Q: The target is DNA polymerase V from Vibrio: MKLIPLKPHAGIVGFESYADEHKMLDLSLDDFVERPSSSFLAIINGNSMEGVGLFDGDPVLVDRSLDAKTGDIVVAVLNGELTVKIIDIENRLLISASPQYRPVVIDELDEFTVEGVCSFSLRMFRPSHLLAR

The starting nanobody, numbered sequentially rather than by an antibody scheme, is: QLQLVESGGGLVQAGGSLRLSCTASGSAIEMGWFRQGPGKEREFVASIVLSVGLTYYADSVKGRFTISRDNAKNTLYLQMNSLKSEDTAVYYCAAYTGAGGSSEFDHWGKGTRVTVSS

Predicted structure:
Amino acid sequence: MKLIPLKPHAGIVGFESYADEHKMLDLSLDDFVERPSSSFLAIINGNSMEGVGLFDGDPVLVDRSLDAKTGDIVVAVLNGELTVKIIDIENRLLISASPQYRPVVIDELDEFTVEGVCSFSLRMFRPSHLLAR
Amino acid sequence: QLQLVESGGGLVQAGGSLRLSCTASGSAIEMGWFRQGPGKEREFVASIVLSVGLTYYADSVKGRFTISRDNAKNTLYLQMNSLKSEDTAVYYCAAYTGAGGSSEFDHWGKGTRVTVSS
Repeated sequence: MKLIPLKPHAGIVGFESYADEHKMLDLSLDDFVERPSSSFLAIINGNSMEGVGLFDGDPVLVDRSLDAKTGDIVVAVLNGELTVKIIDIENRLLISASPQYRPVVIDELDEFTVEGVCSFSLRMFRPSHLLAR
Repeated sequence: QLQLVESGGGLVQAGGSLRLSCTASGSAIEMGWFRQGPGKEREFVASIVLSVGLTYYADSVKGRFTISRDNAKNTLYLQMNSLKSEDTAVYYCAAYTGAGGSSEFDHWGKGTRVTVSS
């Protein structure tokens, strides 16, 4: 797979000529998966993370081997409920990317586990049979 | 007890700009701005989650208003550009601390008046 830089607002010249000029990068989408053995795809459900560009139905790559840091998007379980939120480790917060929800404070008595750190997401502009709904 | 003091309100012509300030006496999880126009209910304007810098805006102000903070001065700002007569309101600084398990903004300033003339 080739990385082809597209210039916004510069007008469009022949796309195949740009592709031919930028053929030295040998990338696969799997190359963006740093640790395949500890990673999985999760499907976003709902609208609470739209403020960070995660929409309902988007696959996100989750790496179970990463240590979560403040500002990371994590898949976590809070009192038995699976959720995707921004974590604040120092202040013990789970933060939605939506004005409808205030940060949730993780109490000391809560059962809380980070299942993994989200590294990237995909947006499918055409339906894909690979993403069961 | 957390205290919030607004300043910067005044009279401004439509299309003009104004910057509101809010000084906080302590820490909060999230701070923001609400407004109440004449005969209207108080409405959300903008907020910021202080630890991660995540910001929110009401649709009516998106692209025109910018929320920011100065950590050194413990001060929240609202830069208001392209002001419209509909922006006329008392603007309230608010903070969410999470005290008592609340899921709502739990501390409020006294407000500063903004009047936008045509």

A: Structures and outcomes here are all computed predictions, with no laboratory measurement behind them.

Q: Binder Y56 lies against target A97, S98 and P99 and hydrogen-bonds to the S96 backbone. Is the Y56S variant worse at binding than the start?

A: No, it is predicted to be better, and it becomes the reference on which the next step builds. Serine keeps only the P99 contact, so the contacts do not explain the gain.

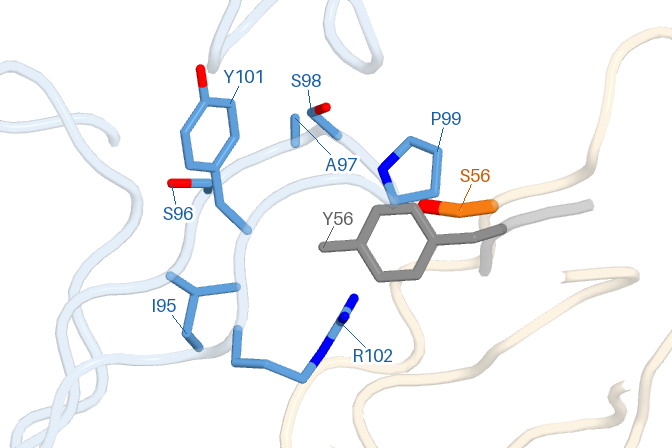
Y56S beside target S96 to P99, with the old side chain gray, the new one orange and target residues blue. Each close-up shows one of several predicted models, with close polar atoms joined by dashes; a bond that most other predictions lack is treated as absent in the text.

Q: Binder V49 touches target I95 and P103, Y96 touches R102 and P103, and F105 touches R102. What would you expect from V49Y+Y96D+F105L?

A: Probably weaker binding. Y49 keeps valine's partners and D96 forms a salt bridge with target R102, but L105 only grazes that arginine, and binder positions 29 and 96 lose P103. Charge pairing may not replace aromatic packing, though no single change can be blamed.

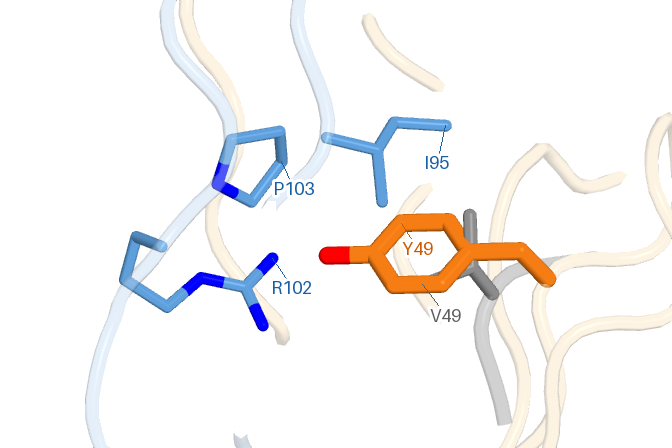
V49Y with target I95, R102 and P103.

Q: Binder G98 has no steady target contact. If I introduce G98A, does binding go down?

A: No, predicted binding goes up, and G98A joins the reference. Alanine brushes target V105, and binder E30 regains packing against R102 that it loses with Y56S. Replacing flexible glycine may steady the loop.

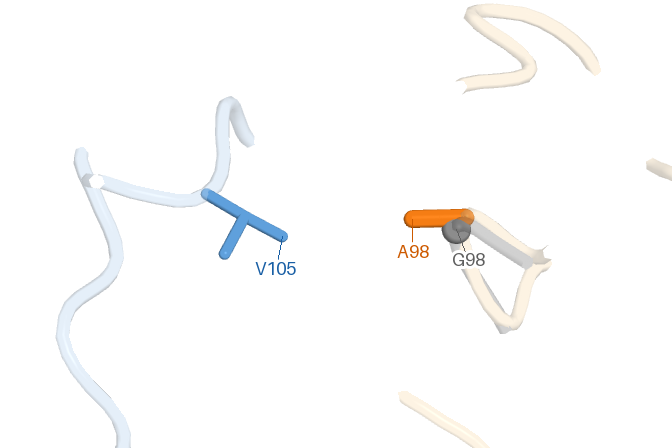
G98A near target V105.

Q: Besides its packing, binder Y96 hydrogen-bonds to the target P103 backbone. What consequence does Y96Q have?

A: Predicted binding becomes much weaker, and the binder cannot be placed reliably. Glutamine probably lacks the broad, flat surface that suits proline and arginine.

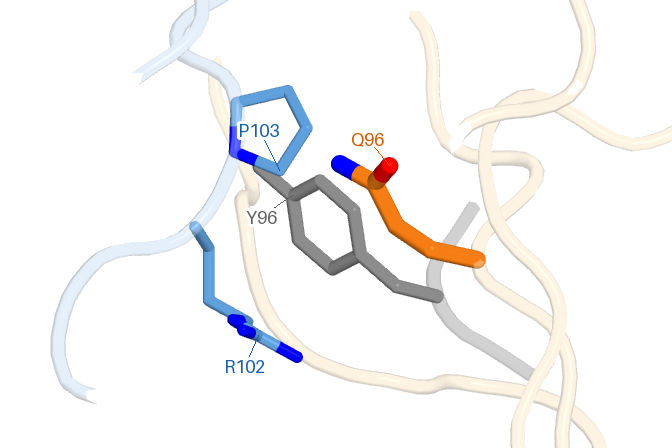
Y96Q with target R102 and P103.

Q: Binder L54 rests on target I86 and A97, V49 on I95 and P103, and F105 on R102. Does V49T+L54V+F105Y strengthen or weaken the complex?

A: It weakens the modelled complex. T49 loses target P103, V54 adds I95, and Y105 stays on R102. Threonine's polarity or valine's shorter reach could fit this nonpolar patch less well, but the step does not separate them.

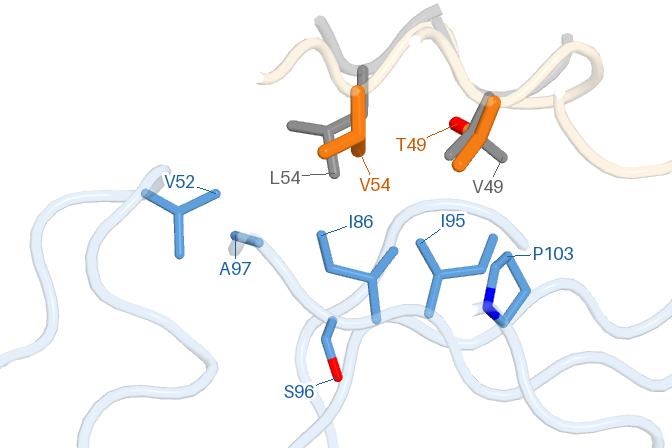
L54V and V49T with target I86, I95, A97 and P103.

Q: What happens when the binder carries Y96N, replacing the ring on target R102 and P103?

A: Binding probably deteriorates sharply. Asparagine hardly reaches R102, and binder I29, E30 and F44 lose packing on target P103, R102 and P99, respectively. The ring seems to help seat the surrounding interface.

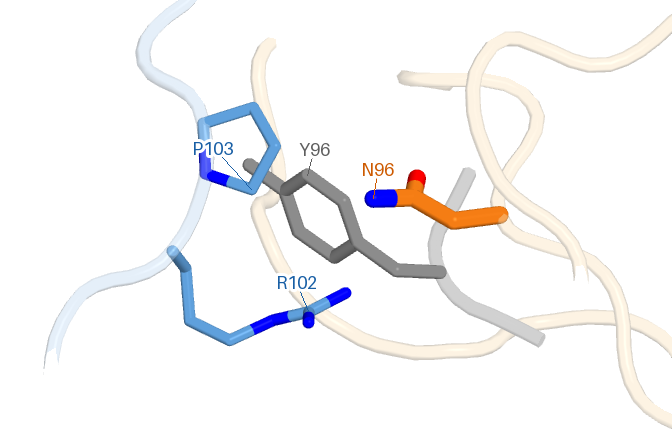
Y96N with target R102 and P103.

Q: Binder S51 hydrogen-bonds to target D88, while S103 skims R102 and F105 presses against it. Is S51R+S103L+F105L worse than the reference?

A: Yes, far worse in the prediction, with no trustworthy pose to read contacts from. Arginine might be too bulky despite the nearby acid, or losing the F105 ring might be responsible.

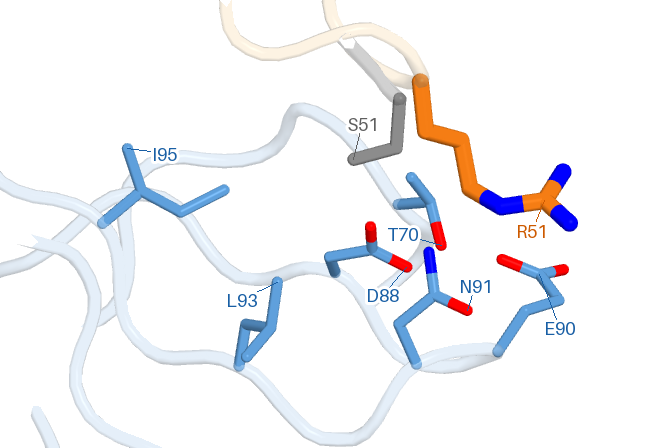
S51R among target D88, E90, N91 and L93.

Q: Given binder S103's marginal contact with target R102, what would you expect from S103T?

A: Probably no real difference, so the reference stays. Threonine also just skims R102, and its extra methyl apparently finds nothing to pack against.

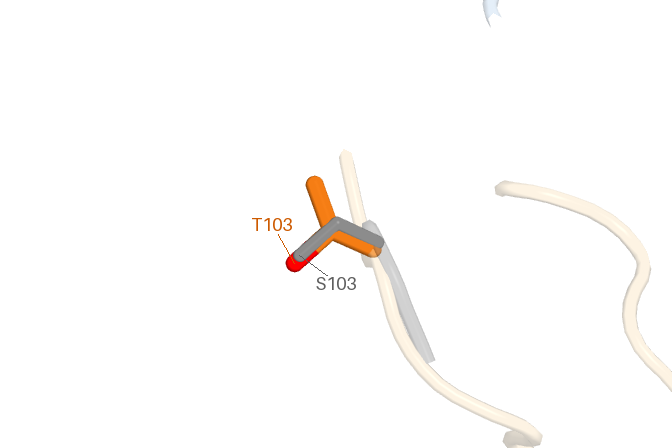
S103T, with no target residue near enough to draw.

Q: Binder I29 sits against target L93 and P103. If I introduce I29L, does binding go down?

A: Yes, it is predicted to drop. Leucine keeps L93 but loses P103. The two side chains are equal in size, so the position of the branch likely decides the fit.

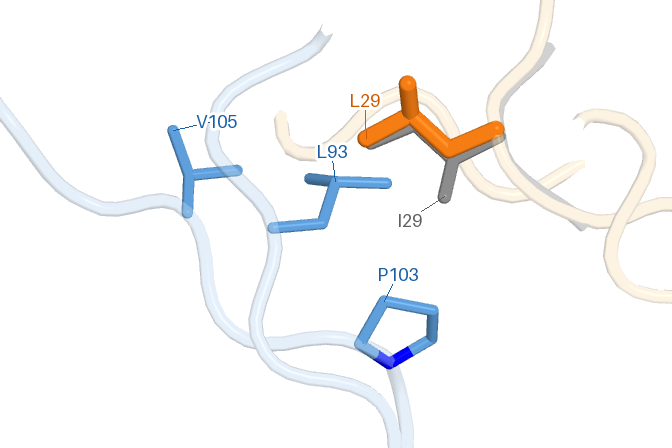
I29L with target L93, P103 and V105.

Q: Back at binder S103, on the fringe of target R102, what consequence does S103P have?

A: Essentially none for computed binding, and it is not kept. Proline makes the same faint contact, suggesting that the serine hydroxyl contributes little.

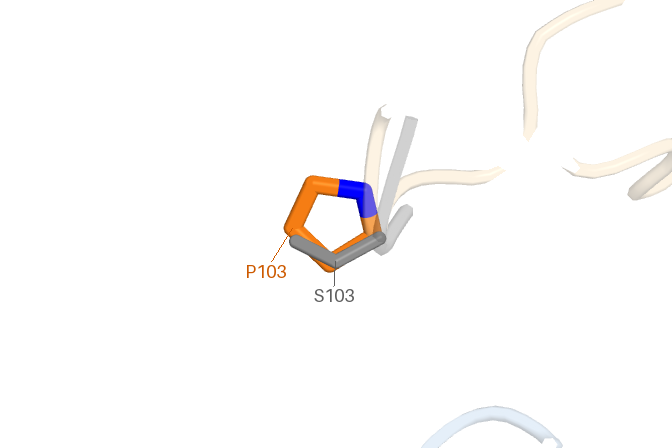
S103P, with no target residue within drawing range.

Q: Binder F105 leans on target R102. Does F105E strengthen or weaken the complex?

A: It weakens it greatly in the prediction. Glutamate makes no lasting target contact. Binder D106 gains a salt bridge to R102, but E30 loses its packing there and V49 loses P103. An opposite charge seems a poor substitute for a ring lying against arginine.

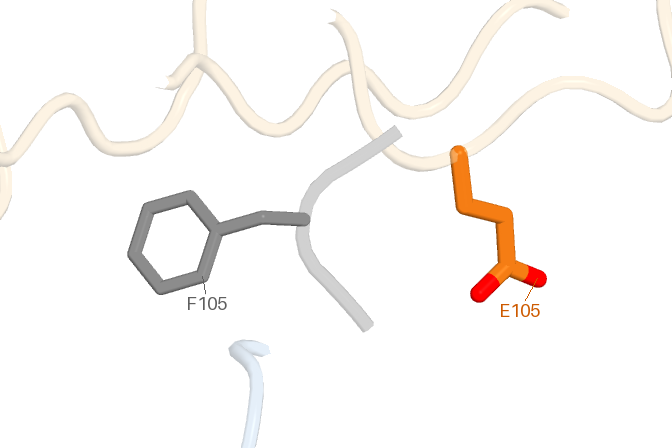
F105E, with the old binder overlaid on the new pose.

Q: Binder V49 contacts target I95 and P103. What happens with V49K?

A: Binding probably stays level, so valine remains. Lysine keeps both contacts and hydrogen-bonds to the target backbone at S96, S98 and Y101. Its positive charge sits near target R102, which may cancel the benefit.

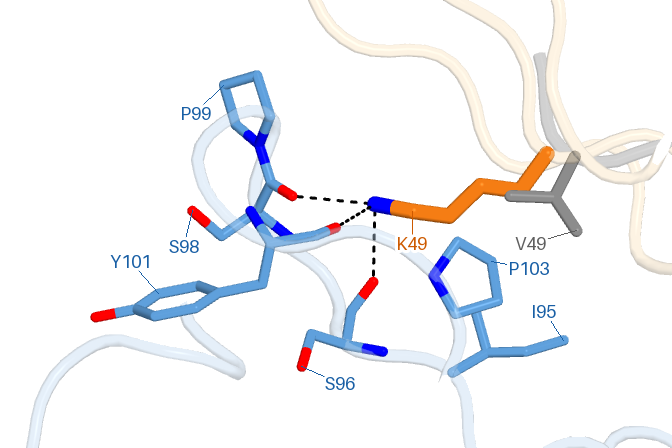
V49K with target I95, S96, S98, Y101 and P103.

Q: Is F105Y alone, altering the binder ring on target R102, worse than the reference?

A: No, they are predicted to be comparable, and F105 stays. Tyrosine preserves the packing, probably because either ring serves. This points to V49T, L54V or the combination as the problem in V49T+L54V+F105Y.

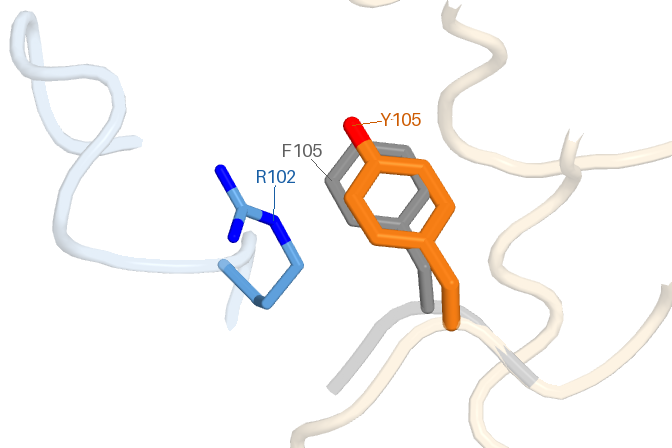
F105Y beside target R102.

Q: Binder Y96 and F105 both meet target R102, Y96 also holds P103, and S103 grazes R102. What would you expect from Y96Q+S103E+F105A?

A: Probably much weaker binding. No dependable pose emerges. Both rings are gone, but Y96Q alone has this effect too, so the step says little about the other changes.

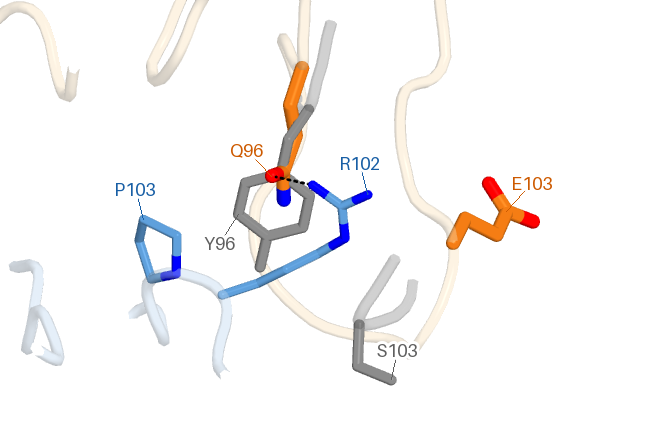
Y96Q and S103E with target R102 and P103.

Q: Binder Y96 offers both a ring and a hydrogen bond to target P103. If I introduce Y96F, does binding go down?

A: No, predicted binding holds steady, and the reference is unchanged. Phenylalanine still covers R102 and P103, although the hydrogen bond and binder E30's packing on R102 disappear. Set beside glutamine and asparagine, this suggests the ring matters much more than the hydroxyl.

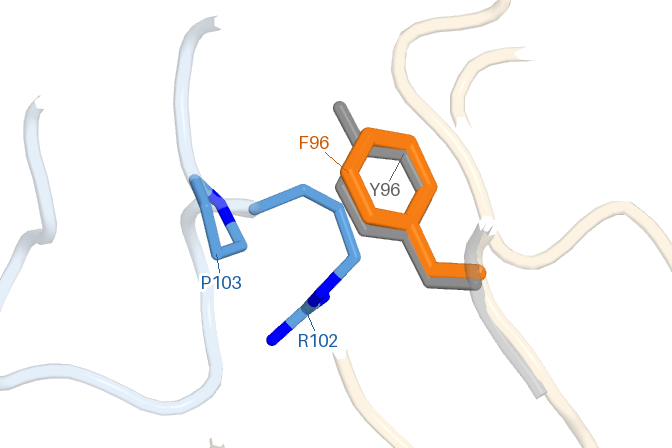
Y96F with target R102 and P103.

Q: Binder V52 touches target I95, L54 touches I86 and A97, and S56 touches P99. What consequence does V52I+L54Y+S56Y have?

A: Predicted binding becomes stronger, and all three enter the reference. I52 adds target D88. Y54 keeps leucine's partners, adds target V52 and hydrogen-bonds to the G51 backbone. Y56 recovers its starting contacts, while binder V49 loses P103. Broader coverage may explain the gain, but no change earns individual credit, particularly as serine outranks tyrosine at 56 in the starting background.

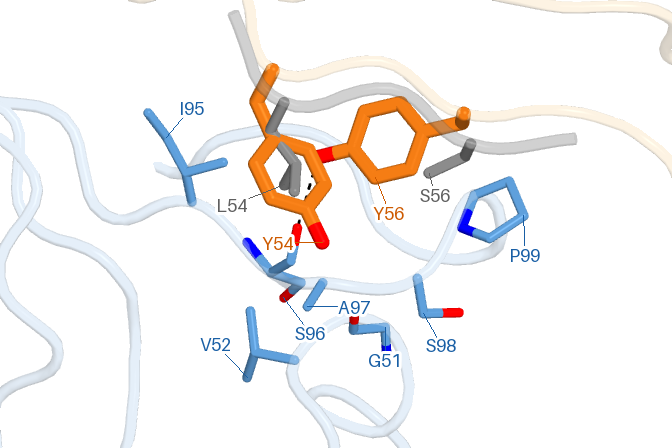
L54Y and S56Y with target G51, V52 and S96 to P99.

Q: Binder V49 now rests on target I95, Y54 meets G51, V52, I86 and A97, and S103 skims R102. Does V49T+Y54L+S103T strengthen or weaken the complex?

A: It weakens the modelled complex severely. T49 and T103 keep similar contacts, but L54 loses the hydrogen bond and only brushes the target, and binder I52 leaves D88. Losing tyrosine is a plausible cause, though V49T is never tested alone.

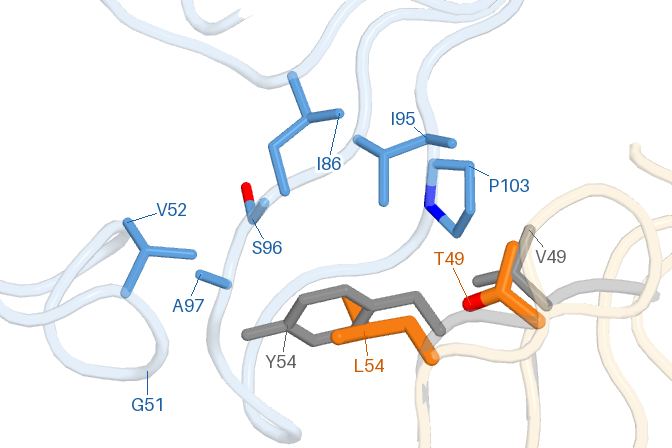
Y54L and V49T with target G51, V52, I86, I95 and A97.

Q: Binder I52 fits against target D88 and I95. What happens with I52F?

A: Binding probably deteriorates, so isoleucine stays. Phenylalanine keeps I95 and reaches target T70, G71 and I86, but loses D88. The larger ring may fit less snugly despite its reach.

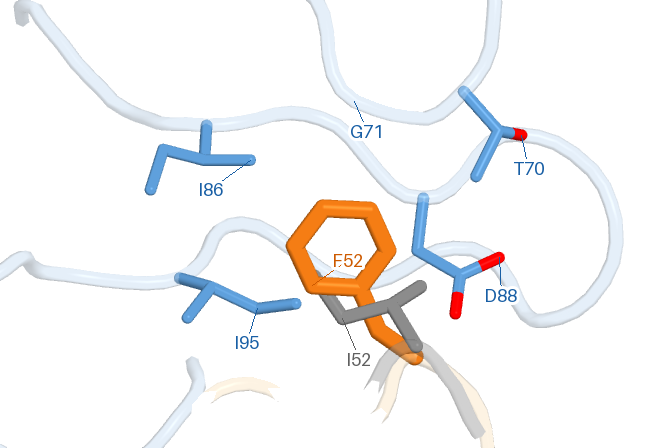
I52F among target T70, G71, I86, D88 and I95.

Q: Which design ranks best overall?

A: The start with V52I+L54Y+G98A, which has a confidently modelled interface and far better predicted binding: QLQLVESGGGLVQAGGSLRLSCTASGSAIEMGWFRQGPGKEREFVASIVLSIGYTYYADSVKGRFTISRDNAKNTLYLQMNSLKSEDTAVYYCAAYTAAGGSSEFDHWGKGTRVTVSS

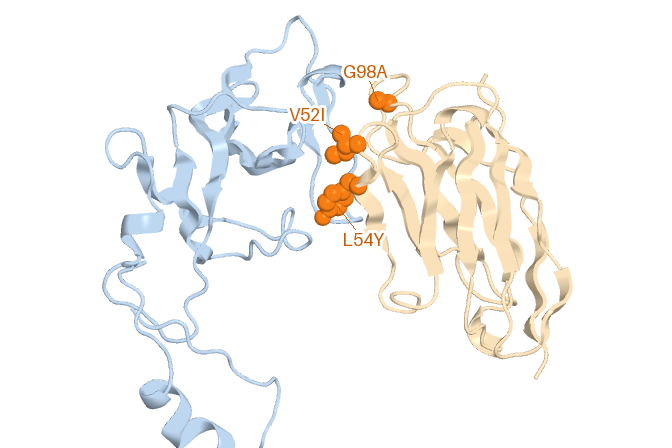
The final complex, with the target pale blue, the binder pale orange and side chains differing from the start as orange spheres.

Q: What does this target want from a binder?

A: The predictions favor aromatic rings at binder 96 and 105, both against target R102, with 96 also covering P103. Tyrosine or phenylalanine serves at either. They favor isoleucine at binder 29 to span target L93 and P103, and binder I52, Y54 and Y56 as a group across the surface around target I86, I95 and A97. Alanine is preferred to glycine at binder 98.

Binder E30's salt bridge to R102, F44's packing on P99 and S51's hydrogen bond to D88 are present in the final model, though none of these residues is changed alone. Binder 103 tolerates threonine or proline, and 49 tolerates lysine.

The predictions argue against trading the rings at binder 96 and 105 for amides or acids, even beside the target's arginine, and against leucine at 29 or phenylalanine at 52.